# Side-chain edits to a nanobody against a thioesterase-like domain

The target is a fluoroacetyl-CoA-specific thioesterase-like domain-containing protein from the Terrabacteria group.

Target sequence: MLSAGTTNTEEIMVSDSNTALSMGSGTLRVFATPAMIALMEGTAAQSVEPLLEKGQTTVGTEISIKHVSASPVGAHIRCESTLTEVNDRALTFEVKAYDNAGLIGEGTHHRFIVDAAKFYKKATGKLA

The binder is a nanobody (VHH) of 112 residues, numbered sequentially along the chain and not by an antibody scheme.

Starting design: EVQLVESGGGLVQAGGSLRLSCVASGIDVSRSSLAWYRQPPGNERDWVATINSVMISYADSVKGRFTVSRDNAKNTLYLQMNSLEPEDTATYYCWDFKNKIWGQGTLVTVSS

Here is the predicted structure of the unmutated complex.
């Protein structure tokens, strides 16, 4: 049942595939801010996906986070999402990421429940 | 109960390829954070690769040679190992981060 308090956790190790250097978002071999954001968004999306009605999914509408500490290659990253508000089809999440030394990022993420096929068809209609 | 069962290990010549499988029960591989680790003889377990619902990461020592993947219909995690080197000799383990469960391991021996 979709309700406030729903949580999820995703984990990954920092490697060259997700550093700022490799993703082009910076010059250092540290966990990239866009990689952390992707992890946060995916963790939140997955937390609710199995609770939706058939044919539904969620799409991201906003993310606002701070990335407050760097994590080197080899660091263990743990990301947590908490669904804090359900307002009809609008979902609000708290997202947090940690490495082995503590919190590395946190913020708020918003998603919206849509019919997957209809939403995609509308998007591809822009190419008409 | 959660179980992870590795298979596919064996003896292979340097430069060869091998695919390992980790069949899971009690969890949904498509929604889990899972990893491959390996333990060389007489050494500690080393991280090899991690896959979750968002992204995949690899240890530097295997990047470009190893590929992790999964088959959701079979609830199975794979490790495709190419360009194998004698240093890749180890017992390979599947790990579930959430439940903190190891599989039994599968031995890979790479001969020179």
């Amino acid at each position: 049942m979709l309700s406030a308090g729903t949580t999820n956790t995703e984990e990954i190790m920092v490697s060259d595939s997700n550093t700022a250097l490799s993703m082009g978002s910076g010059t250092l071999r540290v966990f990239a801010t866009p990689a952390m954001i992707a992890l946060m968004e995916g963790t939140a999306a997955q937390s609710v996906e199995p609770l939706l009605e058939k044919g539904q999914t969620t799409v991201g509408t906003e993310i606002s986070i701070k990335h407050v500490s760097a994590s080197p290659v080899g660091a263990h990253i743990r990301c947590e999402s908490t669904l804090t508000e359900v307002n009809d089809r609008a979902l609000t999440f708290e997202v947090k990421a940690y490495d082995n030394a503590g919190l590395i990022g946190e913020g708020t993420h918003h998603r919206f429940i849509v019919d997957a096929a209809k939403f995609y068809k509308k998007a591809t209609g822009k190419l008409a | 109960e959660v179980q992870l069962v590795e298979s596919g290990g064996g003896l292979v010549q340097a430069g060869g390829s091998l695919r390992l499988s980790c069949v899971a029960s009690g969890i949904d591989v498509s929604r889990s954070s899972l990893a491959w680790y390996r333990q060389p003889p007489g050494n500690e377990r080393d991280w090899v690769a991690t896959i979750n619902s968002v992204m995949i990461s690899y240890a530097d020592s295997v990047k470009g040679r190893f590929t992790v993947s999964r088959d959701n219909a079979k609830n199975t995690l794979y490790l495709q190992m190419n360009s194998l080197e004698p240093e890749d000799t180890a017992t390979y383990y599947c790990w579930d981060f959430k439940n903190k469960i190891w599989g039994q391991g599968t031995l890979v021996t790479v001969s020179s």

The site on the target centers on a strand running from T9 to V14 and the loop that follows it, S15 to N18. Beside these lie a helical surface (A35, A38, L39, G42, Q46 and P50) and residues R29 and H76. The starting binder meets this site mainly through CDR2, with help from CDR1, CDR3 and the framework.

All structures and outcomes here come from computation, not from experiment. Each mutant is compared with the baseline, the best design up to that point.

## 1. R31T/F97I

Per the model, R31T/F97I probably impairs recognition of the target severely. In the baseline, the binder's R31 (CDR1) hydrogen-bonds to the backbone of target Q46 and packs against Q46 and P50, while F97 (CDR3) rests on target E11 and H76. The mutant has no reliable pose, so its contacts are unknown. The shorter, β-branched replacements may not reach these surfaces. Neither edit is kept.

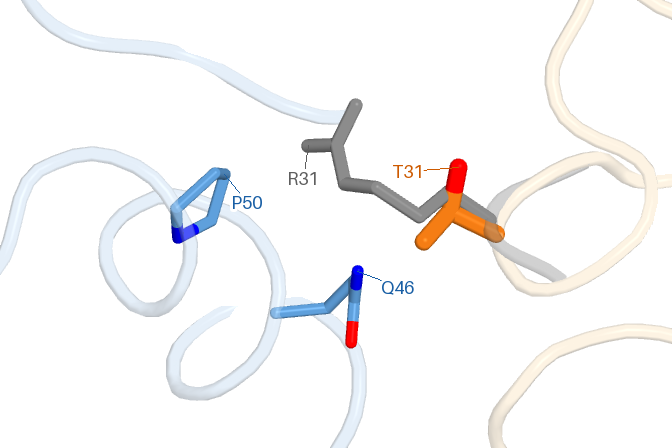
R31T overlaid on the baseline pose near target Q46 and P50, with the old side chain gray, the new one orange and target residues blue. Throughout, dashed lines are the polar contacts of just the one model drawn; only those that persist from model to model count as bonds in the text.

## 2. I56V/Y58L

Here I56V/Y58L raises predicted binding. Both positions lie in CDR2, beside the target's loop. I56 makes a backbone hydrogen bond to target S17, whereas V56 only grazes I12 and S17. In exchange, L58 forms a backbone hydrogen bond to target S15, which Y58 merely brushes, and the binder's framework W47 gains packing on S15. The smaller side chains may let this segment settle closer to S15, though their effects cannot be separated. Both edits enter the baseline.

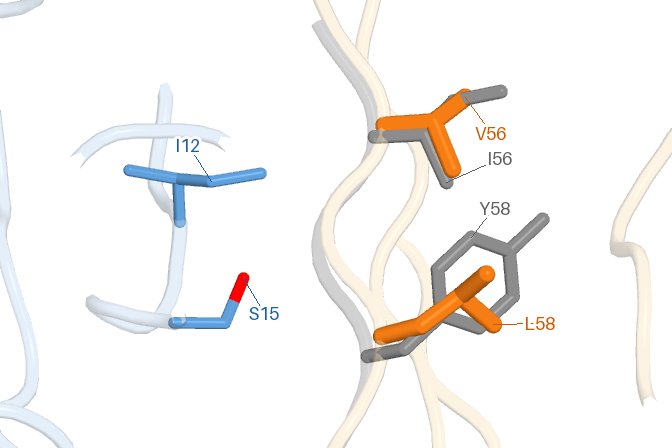
I56V/Y58L with target I12 and S15.

## 3. S33R/S53R

The computed outcome of S33R/S53R is a large loss of binding to the target. The binder's S33 (CDR1) and S53 (CDR2) both hydrogen-bond to target E10. S33 also packs on E11 and bonds to its backbone, and S53 lies against Q46. Arginine complements glutamate in charge, yet no dependable complex emerges, perhaps because long side chains cannot fit where the serines sit. The baseline stands.

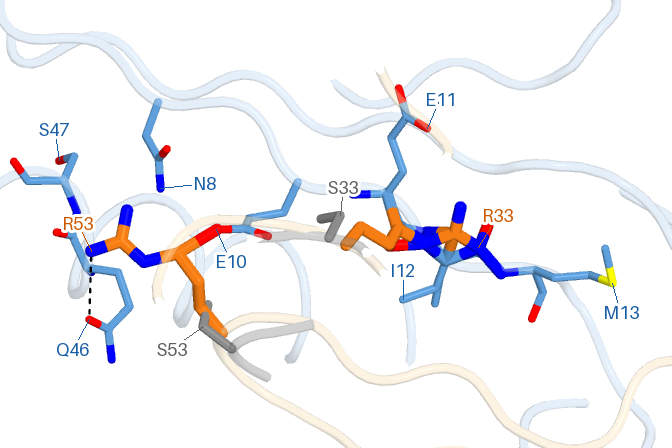
S33R/S53R near target E10, E11, I12 and Q46.

## 4. V54F/S57F

Relative to the baseline, V54F/S57F is predicted to make the nanobody a much poorer binder. In CDR2, V54 packs on the target's helix at L39 and G42, and S57 packs on target I12 while hydrogen-bonding to the M13 backbone. The model cannot place the mutant with confidence. The rings plausibly crowd these close contacts, and F57 also lacks the serine hydroxyl. Both edits are dropped.

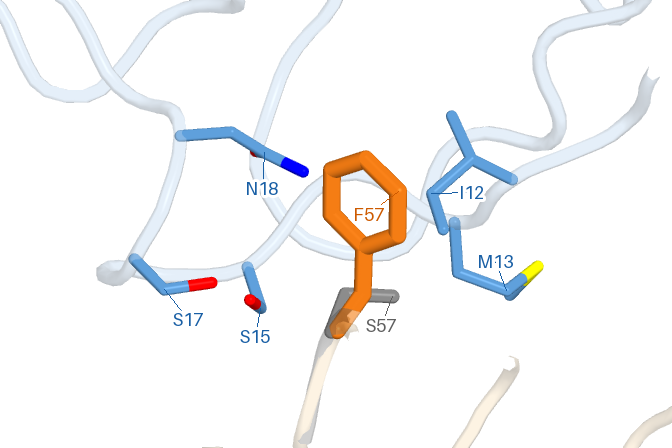
S57F overlaid on the baseline pose near target I12, M13, S15 and S17.

## 5. S53L/S57R

With S53L/S57R included, the binder is expected to fall far short of the baseline, and its position on the target becomes uncertain. Leucine cannot reproduce the hydrogen bond from S53 to target E10. Arginine can donate hydrogen bonds, but is probably too long for the spot that S57 occupies against target I12 and M13. Either edit could be responsible, and neither is retained.

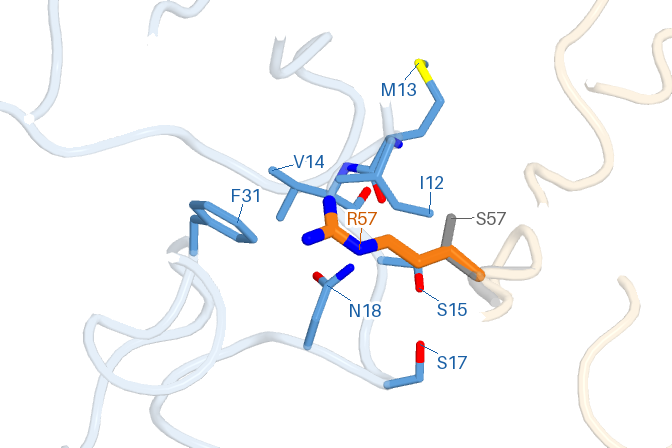
S57R overlaid on the baseline pose near target I12, M13, S15 and N18.

## 6. R31W/N52D

The R31W/N52D mutant's affinity is estimated to be far below that of the baseline, with no trustworthy pose. In this baseline the binder's R31 packs on target P50, and N52 (CDR2) packs on target E10 and hydrogen-bonds to the E11 backbone. Aspartate removes the amide donor and sets a negative charge beside these glutamates, a likely source of repulsion. The tryptophan's share is unknown. The baseline is unchanged.

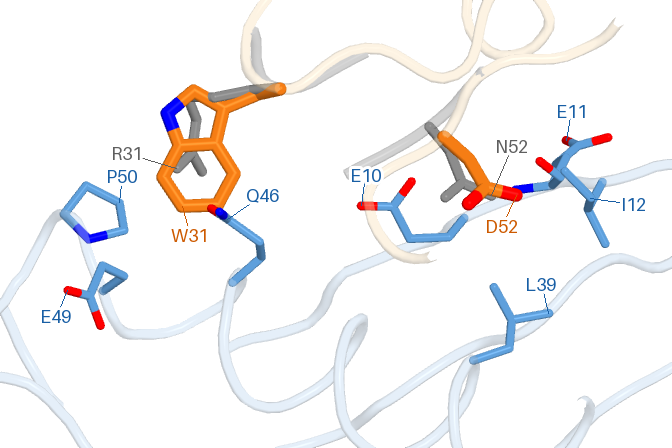
R31W/N52D overlaid on the baseline pose near target E10, E11, Q46 and P50.

## 7. M55F/F97I

M55F/F97I probably weakens recognition of the target sharply, according to the model. The binder's M55 (CDR2) fills a hydrophobic patch between strand and helix, formed by target I12, A38 and L39, and F97 packs on E11. The mutant yields no convincing complex. A rigid ring may fit the patch less well than flexible methionine, but F97I, shared with mutant 1, could also account for the result. Both are discarded.

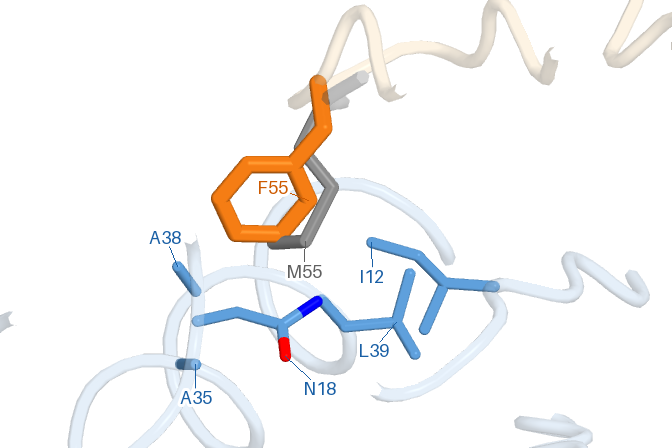
M55F near target I12, A35, A38 and L39.

## 8. S33I/S53N

S33I/S53N greatly lowers predicted binding and leaves the pose unresolved. Isoleucine removes the hydroxyl with which the binder's S33 can bond to target E10 and the E11 backbone. Asparagine keeps position 53 polar, but its longer side chain may not match serine's geometry at E10. As in mutant 3, the serines change together, so their contributions remain entangled. Neither edit carries forward.

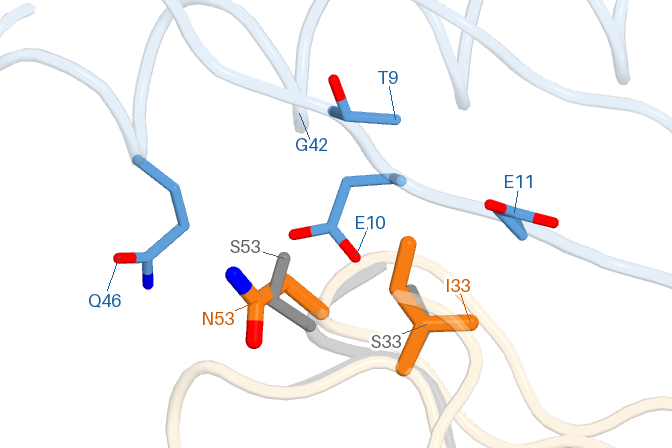
S33I/S53N overlaid on the baseline pose near target E10, E11 and Q46.

## 9. T50I/S53K

The modelled outcome of T50I/S53K is a steep loss of binding, without a credible pose. The binder's T50 (CDR2) packs on target I12, and isoleucine adds bulk at that contact. Lysine at 53 offers a positive charge to target E10 but, like arginine, is much longer than serine. Fit may matter more than charge here. The baseline is retained.

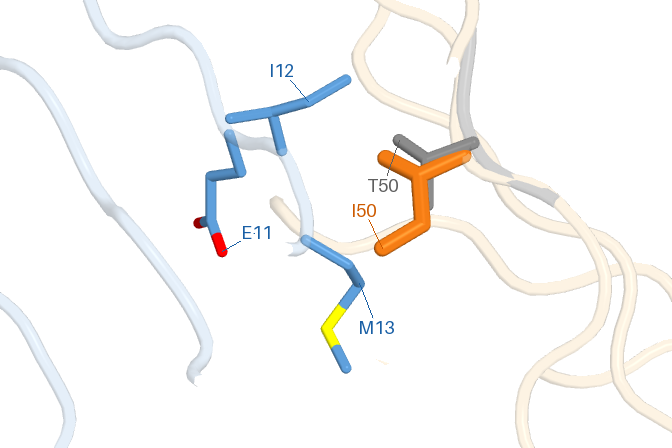
T50I overlaid on the baseline pose near target E11, I12 and M13.

## 10. R31E/L58R

Compared with the baseline, R31E/L58R gives a much poorer predicted binder that the model cannot dock reliably. R31E reverses the charge of the side chain lying on target P50, against a generally acidic site. L58R replaces the residue whose backbone bonds to target S15. Arginine could in principle make the same bond, so the baseline contacts do not settle the cause. Both edits are set aside.

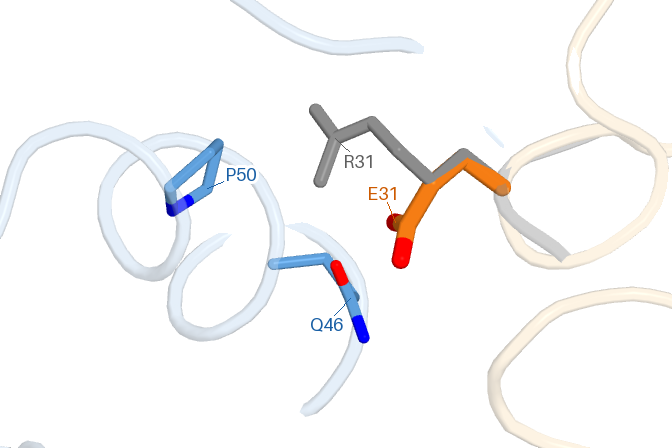
R31E overlaid on the baseline pose near target Q46 and P50.

## 11. S33E/M55V

As long as it carries S33E/M55V, the binder is predicted to underperform the baseline by a wide margin. No well-defined complex is found. Glutamate at 33 would bring a larger, like-charged side chain up to target E10 and E11, where serine makes hydrogen bonds. Valine at 55 is probably too short to span target I12, A38 and L39 as methionine does. The edits are not adopted.

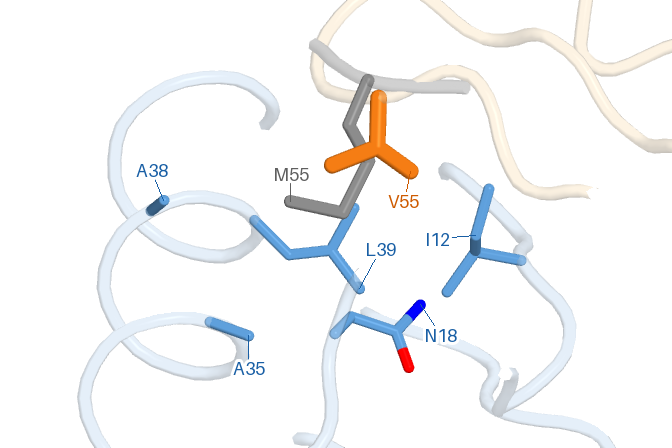
M55V overlaid on the baseline pose near target I12, A35, A38 and L39.

## 12. R31K/S53D

For R31K/S53D, estimated affinity is much lower than the baseline's, and the pose is uncertain. Lysine preserves the charge and much of the length of the binder's R31 at target P50. Aspartate at 53 replaces a hydrogen-bond donor to target E10 with a group likely to repel it. This makes S53D the more plausible cause, although it is not tested alone. The baseline holds.

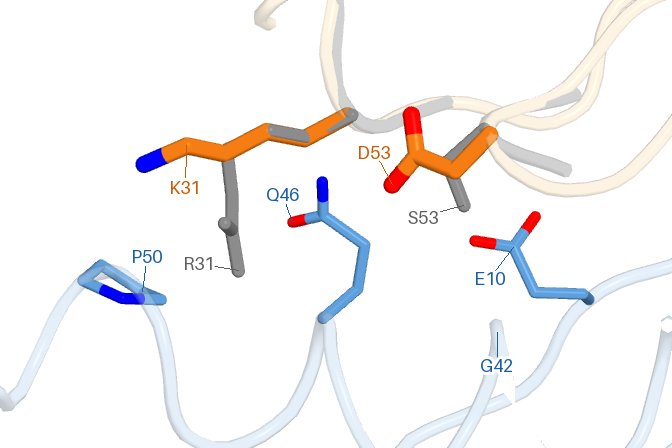
R31K/S53D overlaid on the baseline pose near target E10, G42, Q46 and P50.

## 13. R31T/L58D

Per the model, R31T/L58D probably impairs recognition of the target, though less drastically than the preceding mutants. T31 packs on target Q46, whereas R31 reaches P50. D58 loses the backbone hydrogen bond to target S15 and only skims that residue, possibly because its charge is unwelcome near target D16. Since a pose survives with R31T here, F97I becomes the likelier cause of the collapse in mutant 1, although the baselines differ. Neither edit is kept.

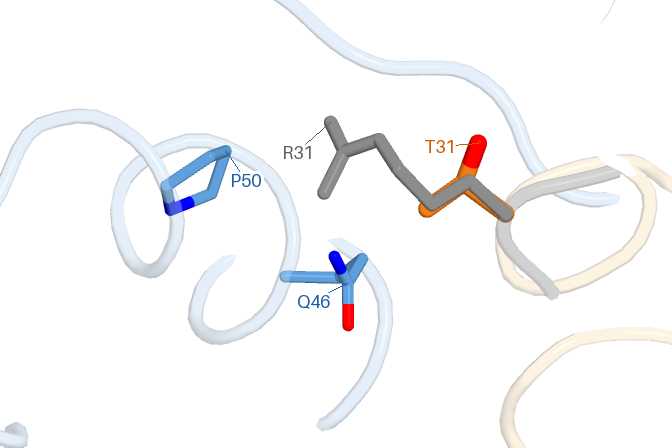
R31T with target Q46 and P50.

## 14. T50N/S57D

Here T50N/S57D lowers computed binding substantially. N50 keeps the packing on target I12 and adds a hydrogen bond to the M13 backbone. D57 gives up serine's contacts with I12 and M13 and instead hydrogen-bonds to target S15, S17 and N18. Elsewhere, the binder's framework D60 loses its salt bridge with target R29. The new hydrogen bonds apparently fail to offset these losses, and the added charge near target D16 may also cost something. The baseline remains in place.

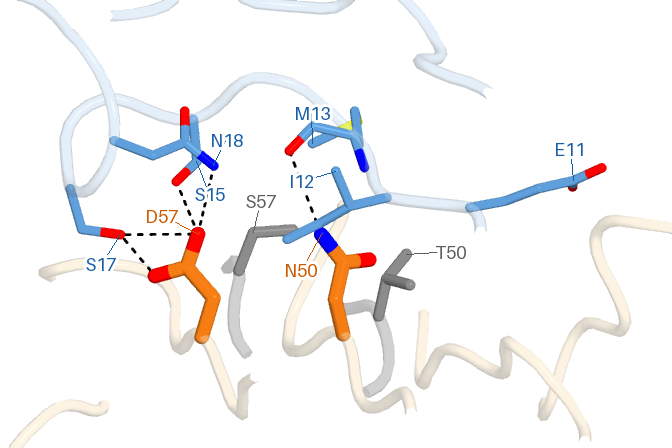
T50N/S57D with target I12, M13, S15, S17 and N18.

## 15. S33N/M55I

The predicted outcome of S33N/M55I is a major loss of binding, with no reliable placement on the target. Both edits preserve the general chemistry but change the shape. Asparagine may be too large for the position of S33 against target E10 and E11. Branched isoleucine may lack methionine's reach across target I12, A38 and L39. Both edits are left behind.

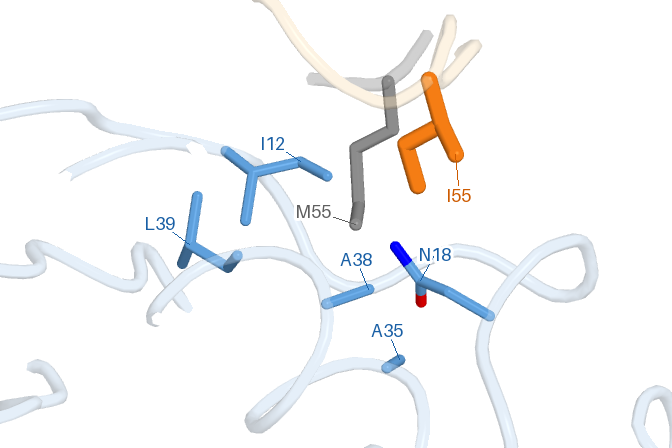
M55I overlaid on the baseline pose near target I12, A35, A38 and L39.

## 16. T50S/F97Y

Relative to the baseline, T50S/F97Y makes the nanobody a far better predicted binder. S50 still packs on target I12, and Y97 packs on both E11 and H76, where the baseline's F97 reaches only E11. Elsewhere in the binder, M55 gains packing on target A35, V56 forms a backbone hydrogen bond to S17, and framework K63 forms a salt bridge with D16. D60 no longer sits close to the like-charged D16.

These scattered changes suggest that the whole binder seats better, perhaps through the smaller residue at 50, the tyrosine's broader contact, or both. Neither edit is isolated, and both enter the baseline.

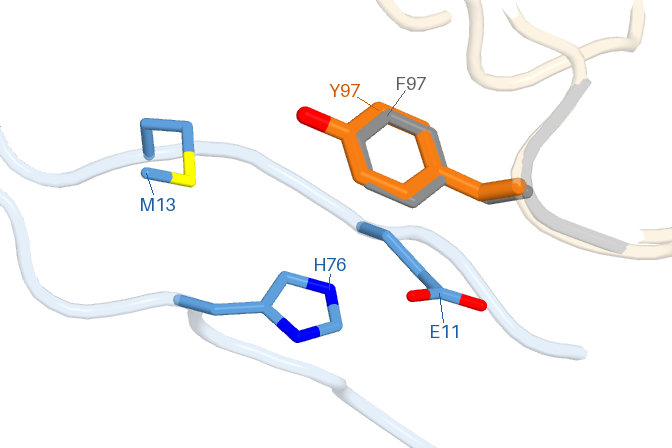
F97Y with target E11, M13 and H76.

## What the predictions favor at this site

The best design is T50S/I56V/Y58L/F97Y. It has a confidently modelled interface and is predicted to bind far better than the starting nanobody.

Final sequence: EVQLVESGGGLVQAGGSLRLSCVASGIDVSRSSLAWYRQPPGNERDWVASINSVMVSLADSVKGRFTVSRDNAKNTLYLQMNSLEPEDTATYYCWDYKNKIWGQGTLVTVSS

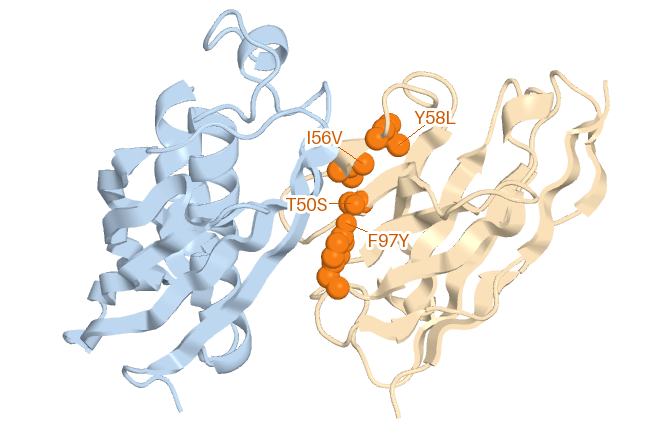
The final complex, with the target pale blue, the binder pale orange and the side chains that differ from the start as orange spheres.

Because every mutant carries a pair of edits, the preferences at single positions are inferences. Along the target's E10 to M13 strand, the predictions favor small polar binder residues: serines at 33 and 53 to bond to E10, N52 and S57 to bond to the strand's backbone, and serine at 50 against I12. The helical patch suits compact V54 and flexible, unbranched M55.

At the target's loop, V56 and L58 make backbone bonds to S17 and S15, while W47 packs on M13 and S15. The edges favor R31 at Q46 and P50, an aromatic residue at 97 (tyrosine in the best design) on E11 and H76, and framework salt bridges from D60 to R29 and from K63 to D16.

The predictions argue against enlarging the serines at 33, 53 and 57, even with a complementary charge, and against replacing M55 with a branched or aromatic residue. They also disfavor losing the ring at 97 and adding acidic side chains near the target's E10, E11 and D16.